An arginine on a helix of the target stood out from its surroundings: a positive charge close to an exposed valine and leucine, with a row of acidic residues nearby. The target was a PIN domain-containing protein from Candidatus Woesearchaeota archaeon, and PIN domains are best known as nucleases. The binder was a 67-residue minibinder. Structures and outcomes alike were computed, not measured, and real binding may differ from what the model expected.

Target sequence: MVVFLDTYAIVEIDTNNQRYRKYVLDSIDVATTIFNLSEVYFVYLKKFGEKEADEIYEIVKVMVVPTDDDIIKEAMKFKLTHQKKRLSMADCIGYITALKLKAKFVTGDYASKELENVEFVR
Starting binder sequence: MSLSDARQYELLARGLLPFANEPLSDEELALLRRAREAVGVLVEETGDPRVRAFHERLSRFLEEFER

Here is the predicted structure of the unmutated complex.
């Protein structure tokens, strides 16, 4: 089973959030996007500093899947259609990427909770 | 085991190991055992001292638990 981890999920797993403990199970293929990687790096720079940010970057970058033109265009149309949800660009690109991969979209963001194919963890 | 697979185990083990002061399920222990092997491969492939340090932490935990 493939799971897509957004920025929130990656950070919560690596910072040992009790609610994510149960999702560390199962041998799974993990995917994310370069936009989520960029956000994780920024969060770690701010919270922990460059040493820790560099470390998590190396771990997560191998999980990055390509973001092609069709995914970007579809994601931005999705963002416009669901404008009231106020999803970030990274969330929309990640969500459409997860659908294309037939992966569950794992997130703690309430804005995504009601979408299909979402594993909500908070 | 690919480098990507090994990094996935590394991430998951980093997320789980700090709970080691609490009872871990058999499934969680099995994950940590697989992660020890995977992170060992990363030590050899990357030569990164931070990966080596994490591998040592993980190994110490599992050795004490299995004693």
């Amino acid at each position: 089973m493939v799971v897509f981890l957004d920025t929130y999920a990656i950070v919560e797993i690596d910072t040992n959030n009790q609610r994510y403990r149960k999702y560390v199970l199962d041998s799974i293929d993990v995917a994310t996007t370069i936009f989520n990687l960029s956000e994780v790096y920024f969060v770690y720079l701010k919270k922990f500093g460059e040493k820790e940010a560099d470390e998590i970057y190396e771990i997560v970058k191998v999980m990055v899947v390509p973001t092609d033109d069709d995914i970007i265009k579809e994601a931005m149309k999705f963002k416009l259609t669901h404008q009231k949800k106020r999803l970030s660009m990274a969330d929309c690109i990640g969500y459409i990427t997860a659908l294309k991969l037939k992966a569950k979209f794992v997130t703690g963001d309430y804005a995504s909770k009601e979408l299909e194919n979402v594993e909500f963890v908070r | 085991m690919s480098l990507s697979d090994a990094r996935q185990y590394e991430l998951l083990a980093r997320g789980l190991l700090p709970f080691a002061n609490e009872p871990l399920s058999d499934e969680e222990l099995a994950l940590l055992r697989r992660a020890r092997e995977a992170v060992g491969v990363l030590v050899e492939e990357t030569g990164d001292p931070r990966v080596r340090a994490f591998h040592e932490r993980l190994s110490r935990f599992l050795e004490e638990f299995e004693r």

The arginine was the target's Arg21. In the starting model, binder residues Glu22 and Glu28 paired with it, while Leu12, Leu16 and Leu31 covered the target's Val24. Further along the binder's first helix, Arg7 and Leu11 lay over a hydrophobic patch around the target's Ile59, and Arg14 paired with the target's Asp14 and Glu55. This design was the first incumbent.

Regarding the target, the R7K/L12E variant was predicted to be a far worse binder than the incumbent. Both residues sat on the binder's first helix. Arg7 had lain against the target's Glu58, Ile59 and Val62, and Leu12 against Val24. The model could not place the variant reliably, so its new contacts are unknown. Glu12 probably suited the spot poorly, since it would bring a charge to hydrophobic Val24. The incumbent stayed.

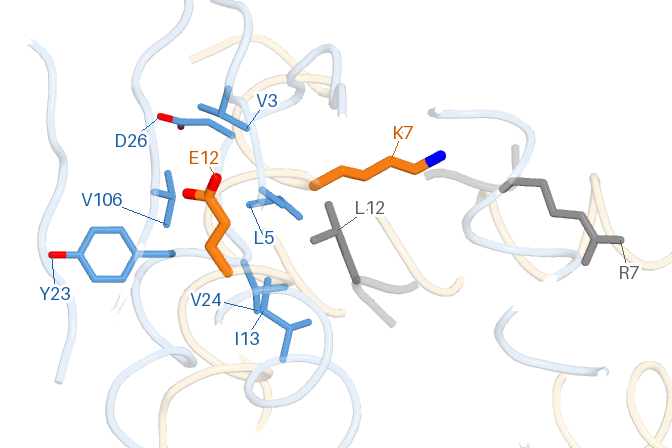
R7K/L12E laid onto the earlier design's pose, with the old side chains gray, the new ones orange and target residues, including Val24 and Ile13, blue. Here and below, any dashes link polar atoms that lie close in one sampled model; only those that persist from model to model count as bonds in the text.

With E22L/E28G in place, the target was predicted to be engaged far worse than by the incumbent. Glu22, in a loop, and Glu28, on the second helix, had both formed salt bridges with the target's Arg21, and Glu28 had also covered Leu25. No dependable placement emerged for the replacements. A likely reason is charge: neither leucine nor glycine could pair with the arginine. Both edits were dropped.

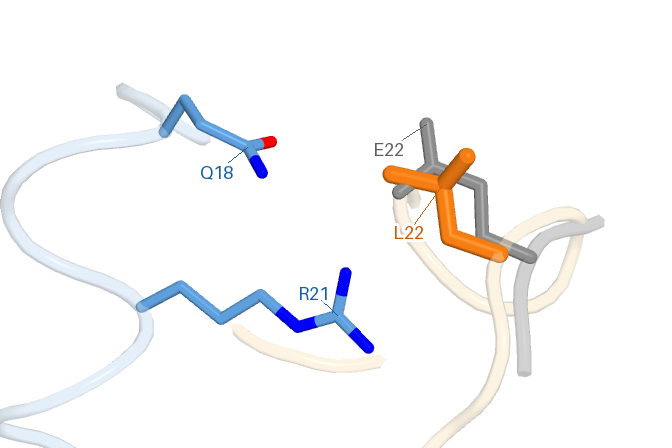
E22L laid onto the earlier design's pose, beside the target's Gln18 and Arg21.

E10D/L12Q/G15V appeared, by prediction, strongly detrimental to binding. All three positions were on the first helix. Glu10 had packed against the target's Ile59, Leu12 against Val24, and the backbone of Gly15 had hydrogen-bonded to Asn16. The variant's own contacts could not be read with any confidence. Polar Gln12 was plausibly a poorer partner for Val24 than leucine, though the loss cannot be divided among the three edits. The incumbent was kept.

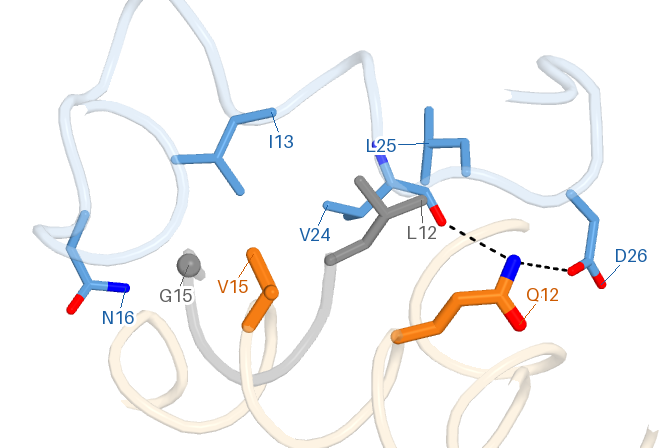
L12Q and G15V near the target's Asn16, Val24 and Leu25.

Re: Y9Q/E28I on this binder, the variant was predicted to bind the target much more loosely. Tyr9, on the first helix, had no steady contact with the target, whereas Glu28 held Arg21 through a salt bridge and lay on Leu25. The model gave no clear position for Gln9 or Ile28. Isoleucine could still have offered bulk to Leu25 but no charge to Arg21, which may account for part of the drop. Neither edit was retained.

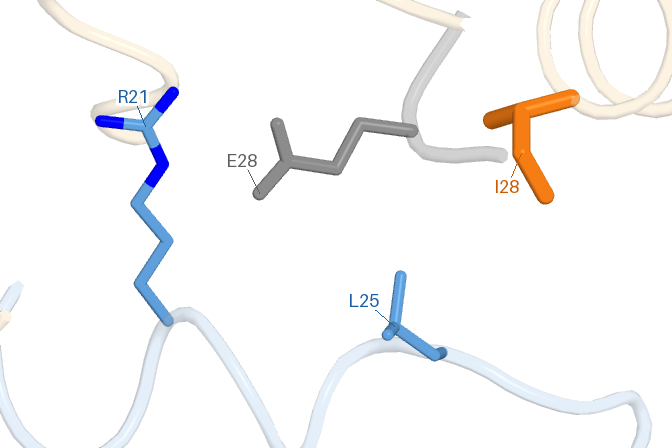
E28I laid onto the earlier design's pose, facing the target's Arg21 and Leu25.

If Q8F/L12I/E28K went ahead, the incumbent was expected to be the better binder of the target, by a plain margin. Gln8 had packed on the target's Asp29, Val30 and Met63, its side chain hydrogen-bonding to the backbone of Val30. Leu12 had covered Val24, and Glu28 had paired with Arg21. The variant's interface stayed unresolved. Lys28 would probably have repelled Arg21, since both are positive. The earlier side chains remained.

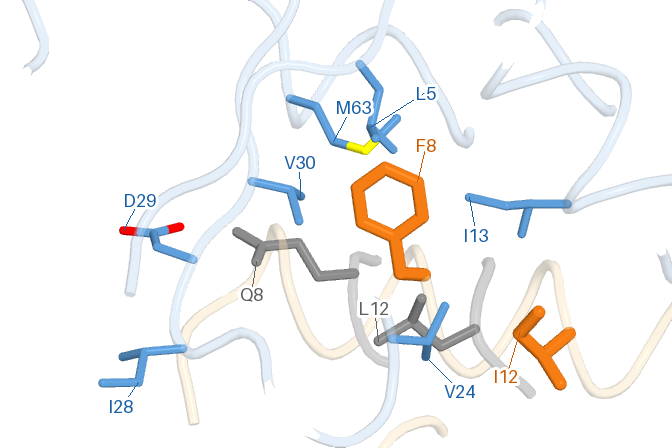
Q8F and L12I among the target's Val24, Val30 and Met63.

Regarding the target, the R7A/Q8R/L11I variant was predicted to be a far worse binder than the incumbent. Arg7 had covered Glu58, Ile59 and Val62 of the target; Gln8 had bonded to the backbone of Val30; Leu11 had packed on Ile13, Asp14, Ile59 and Met63. What replaced these contacts could not be established. Alanine's small size probably left the surface under position 7 poorly covered, although the three edits were never separated. The incumbent carried on unchanged.

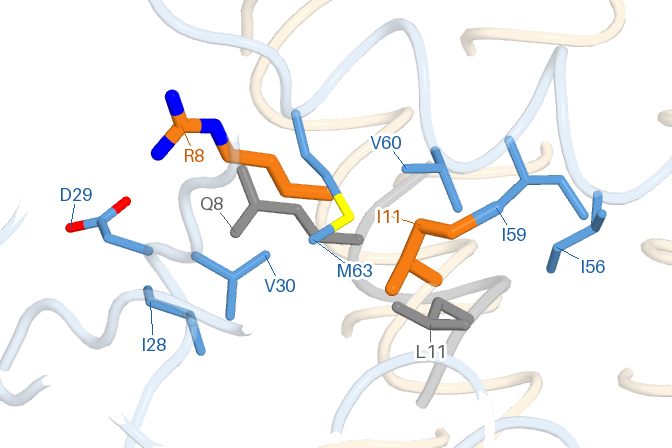
Q8R and L11I near the target's Val30, Ile59 and Met63.

With Q8H/Y9L in place, the target was predicted to be engaged worse than by the incumbent. Gln8 had supplied the hydrogen bond to the backbone of the target's Val30 as well as packing on Asp29, Val30 and Met63; its neighbor Tyr9 had touched nothing steadily. The predicted arrangement of His8 and Leu9 was too uncertain to interpret, and the old contacts alone do not explain the result. Both edits were set aside.

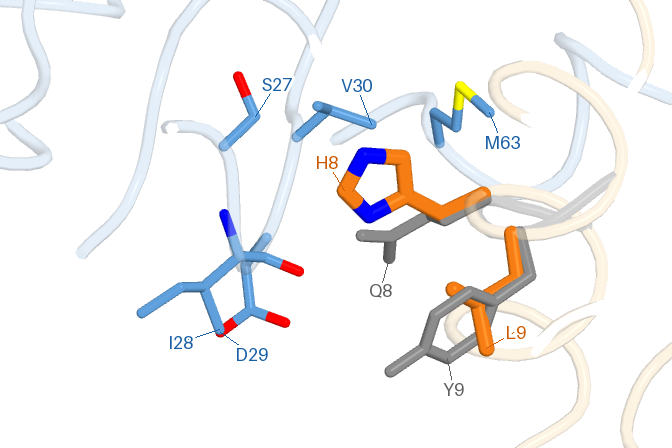
Q8H and Y9L near the target's Ile28, Asp29, Val30 and Met63.

Q8R/L11R appeared, by prediction, strongly detrimental to binding. Gln8 had its place beside the target's Val30, and Leu11 sat deeper in the interface, against Ile13, Asp14, Ile59 and Met63. Again the model settled on no believable arrangement. A charged arginine at position 11 was probably ill matched to a surface that, apart from Asp14, was hydrophobic. The incumbent kept its glutamine and leucine.

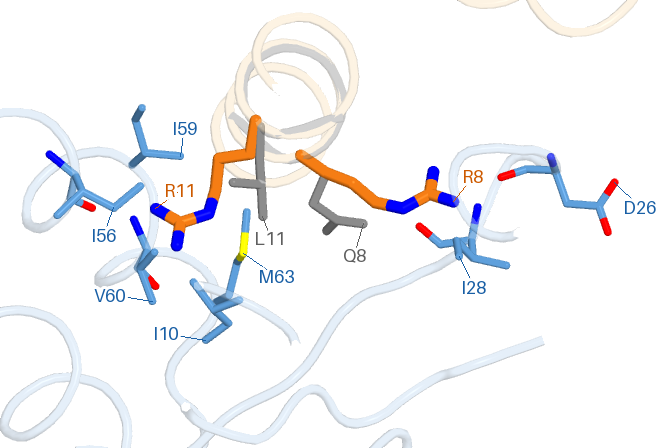
Q8R and L11R laid onto the earlier design's pose, with the target's Ile28, Ile59 and Met63 among the residues drawn.

Re: E10R/R14K/P18I on this binder, the variant was predicted to bind the target much more loosely. Glu10 had packed on the target's Ile59 and Pro18 on Asn16. Arg14 had done more, forming salt bridges with Asp14 and Glu55 and packing on Ile59, while its backbone hydrogen-bonded to Asn16. The new contacts were left undetermined. Lys14 would keep the positive charge, but arginine's broader charged group may serve two acids better. None of the three edits was carried forward.

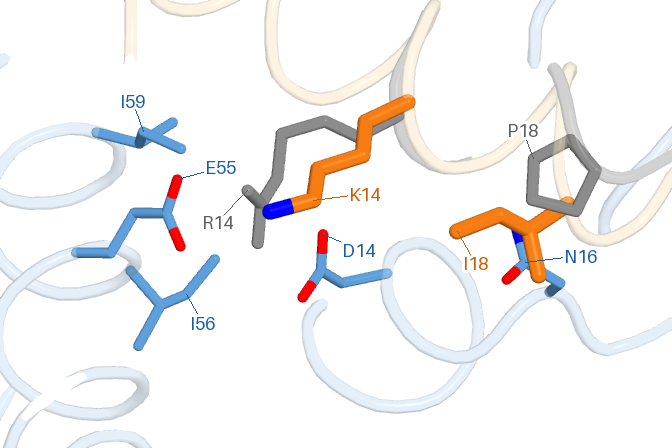
R14K and P18I laid onto the earlier design's pose, near the target's Asp14, Asn16 and Glu55.

If E22A/L31E went ahead, the incumbent was expected to be the better binder of the target, by a plain margin. Glu22 had paired with the target's Arg21 from the loop, and Leu31, on the second helix, had packed on Val24. The variant's contacts were not reliably modelled. Glu31 probably fared badly because it would set a charge against hydrophobic Val24, but the removal of Glu22 could have contributed too. The incumbent held its place.

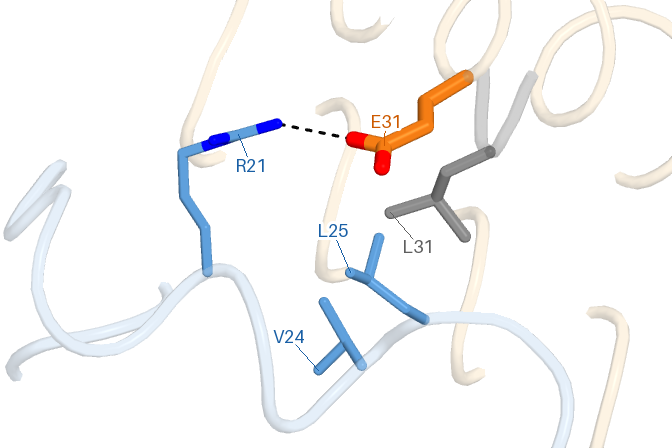
L31E beside the target's Arg21, Val24 and Leu25.

Regarding the target, the F19L/E28D variant was predicted to be a worse binder than the incumbent. Phe19, near the end of the first helix, had covered the target's Asn16, Gln18 and Arg21; Glu28 had paired with Arg21. How the shortened side chains would sit was unclear. Leu19 lacks the broad aromatic ring of phenylalanine, which may have reduced coverage there, while Asp28 at least kept the negative charge. Phe19 and Glu28 stayed.

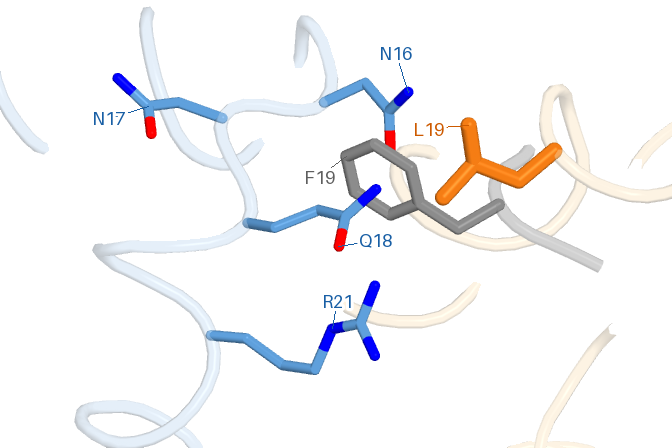
F19L near the target's Asn16, Gln18 and Arg21.

With D5R/E10Y/P18R in place, the target was predicted to be engaged better than by the incumbent. Asp5 had sat close to the target's Asp29, a like charge. The binder now shifted its pose: the side chain of Arg5 hydrogen-bonded to the backbone of Val24, Leu25 and Ser27, Tyr10 packed on Ile59 as Glu10 had, and Arg18 formed salt bridges with Asp14 and Glu52 in place of Pro18's contact with Asn16. Exchanging an acid for a base near an acidic target residue probably helped, but the three edits came as a set. All were carried forward in the new incumbent.

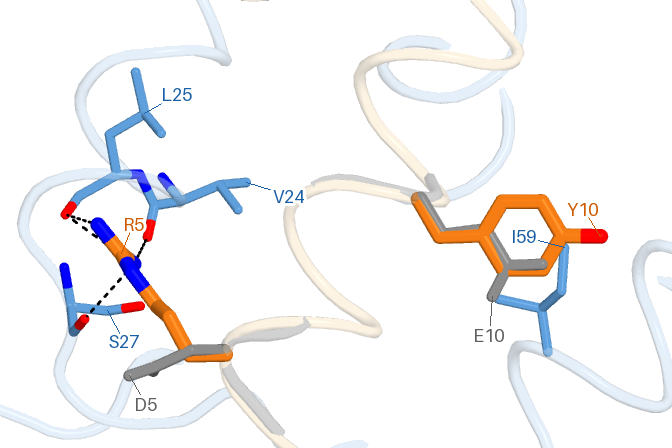
D5R and E10Y, with the old binder laid onto the new pose, near the target's Val24, Leu25, Ser27 and Ile59.

R7Y/E28D appeared, by prediction, strongly beneficial to binding. In the shifted pose, Arg7 had touched only the target's Val62; Tyr7 packed on both Ile59 and Val62. Asp28 preserved the salt bridge with Arg21 but not the packing on it. Elsewhere, Arg5 gained a salt bridge with Asp29. The aromatic ring of Tyr7 was probably a better match for these two hydrophobic residues than a charged side chain, although no variant tested it alone. Both edits joined the incumbent.

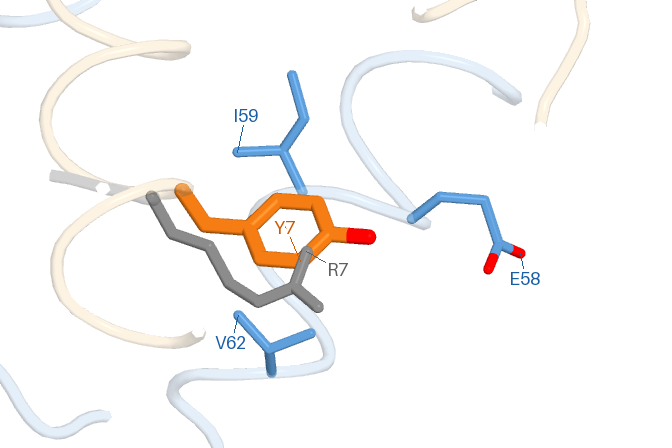
R7Y against the target's Glu58, Ile59 and Val62.

Re: Q8K/L16I on this binder, the variant was predicted to bind the target more tightly. The side chain of Gln8 had hydrogen-bonded to the backbone of the target's Ile28 and Val30. That of Lys8 bonded instead to the backbone of Tyr23, Asp26 and Ile28, and packed on Val24 as well as Val30. Residue 16 made only slight contact with Asn16 and Arg21 before and after. Lysine's length probably helped it reach more of the backbone. Arg5, meanwhile, lost its salt bridge with Asp29. The variant became the incumbent, with both edits.

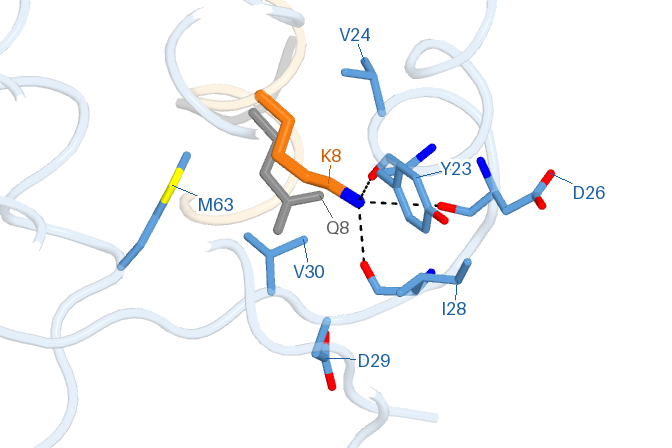
Q8K near the target's Tyr23, Val24, Asp26, Ile28 and Val30.

If Y10M/F54M went ahead, the incumbent was expected to be roughly matched as a binder of the target. Tyr10 had packed on the target's Ile59 and hydrogen-bonded to Glu55; Met10 kept the packing and lost the bond. Phe54, on the third helix, had only grazed Glu55, and Met54 made no steady contact. The retained hydrophobic cover on Ile59 may explain why so little changed. With no clear gain, the incumbent was left as it was.

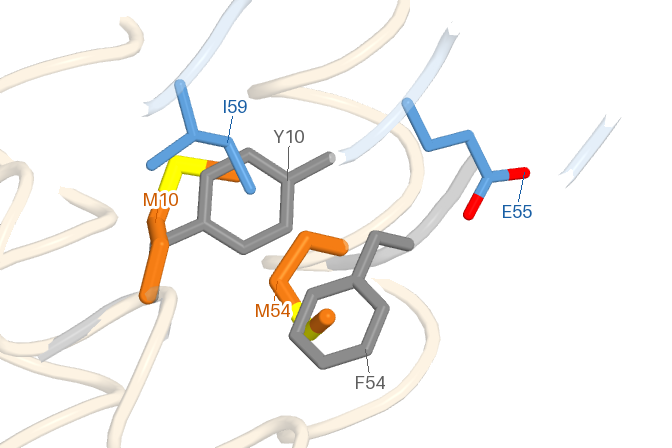
Y10M and F54M near the target's Glu55 and Ile59.

Regarding the target, the Y7W/L12K variant was predicted to be a far worse binder than the incumbent. Trp7 packed on the target's Ile59 and Val62, just as Tyr7 had. Leu12 had covered Arg21 and Val24; Lys12 stayed on Val24, reached Ile13 and hydrogen-bonded to Asn16, but no longer packed on Arg21. One plausible cost was a second positive charge near Arg21. The listed contacts do not account for so large a drop, and both edits were left out.

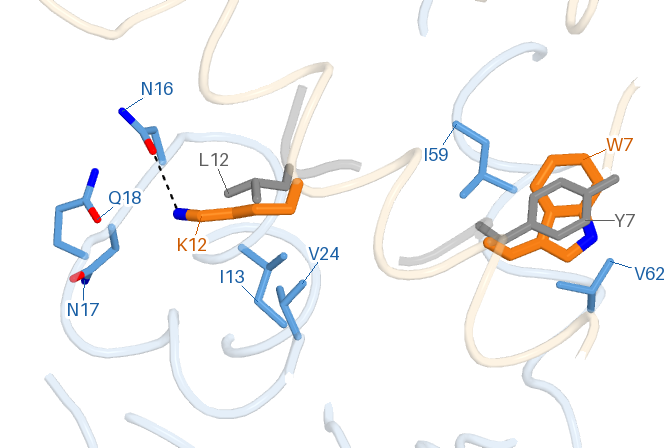
Y7W and L12K near the target's Ile13, Asn16, Val24, Ile59 and Val62.

With L11D/I16V in place, the target was predicted to be engaged far worse than by the incumbent. Leu11 had packed on the target's Ile13, Asp14 and Ile59. Asp11 lost Ile13 and brought a negative charge close to Asp14, so repulsion probably contributed. Val16 kept the same faint contact with Asn16 and Arg21 as Ile16. Tyr9 also turned from Val24 and Leu25 to Asp26. The incumbent was not replaced.

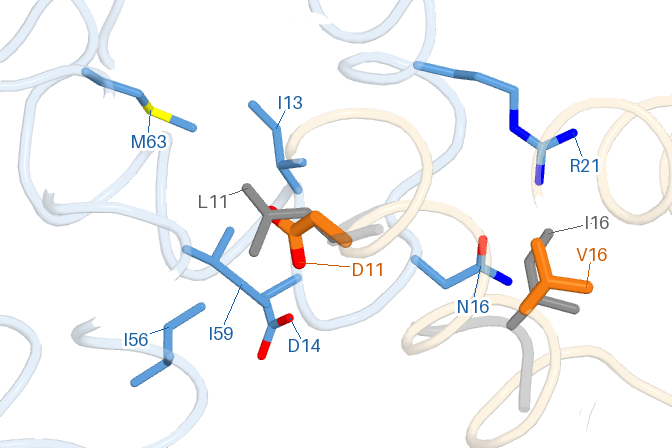
L11D and I16V near the target's Ile13, Asp14, Asn16 and Ile59.

The overall best was therefore the Q8K/L16I variant, which also carried D5R, E10Y, P18R, R7Y and E28D. It was predicted to bind far better than the starting design.

Final binder sequence: MSLSRAYKYYLLARGILRFANEPLSDEDLALLRRAREAVGVLVEETGDPRVRAFHERLSRFLEEFER

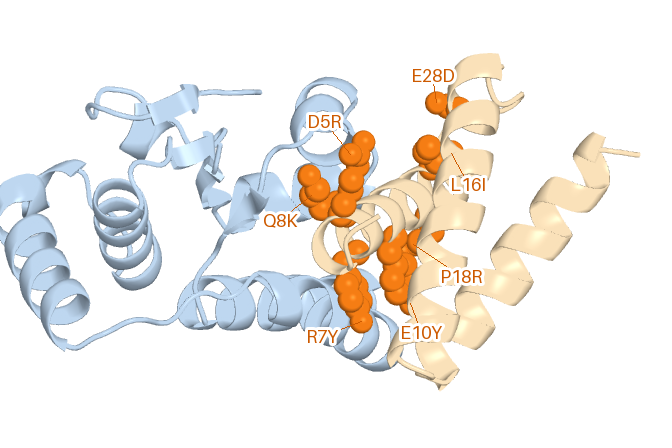
The whole final complex, with the target pale blue, the binder pale orange and the side chains that differ from the start shown as orange spheres.

What this target wanted, according to the predictions, was a first helix that was hydrophobic where it met Ile13, Val24, Ile59 and Val62, and positively charged where it met acids or exposed backbone. Every variant changed at least two residues, so these lessons describe combinations, not proven single effects.

The predictions favored an aromatic side chain at binder position 7, over the target's Ile59 and Val62; tyrosine was in the best design, and tryptophan's merit remained unsettled. Position 10 needed cover for Ile59, which tyrosine or methionine could supply. Leucine was the safest choice at positions 11 and 12, because no variant that altered either one improved on its incumbent, even when isoleucine was used.

Arginine at positions 5, 14 and 18 suited the target's backbone near Leu25 and its acids Asp14, Glu52 and Glu55. Lysine at position 8 served the backbone from Tyr23 to Ile28 in the final pose; arginine there had failed only in the earlier pose and beside changes at Leu11, so it was not fairly excluded. At position 28 an acid was favored to meet Arg21, with aspartate present in the best design. Phe19 and Leu31 were best left hydrophobic.

The combinations to avoid put acids or polar groups against Val24, a negative charge beside Asp14, or a positive charge opposite Arg21.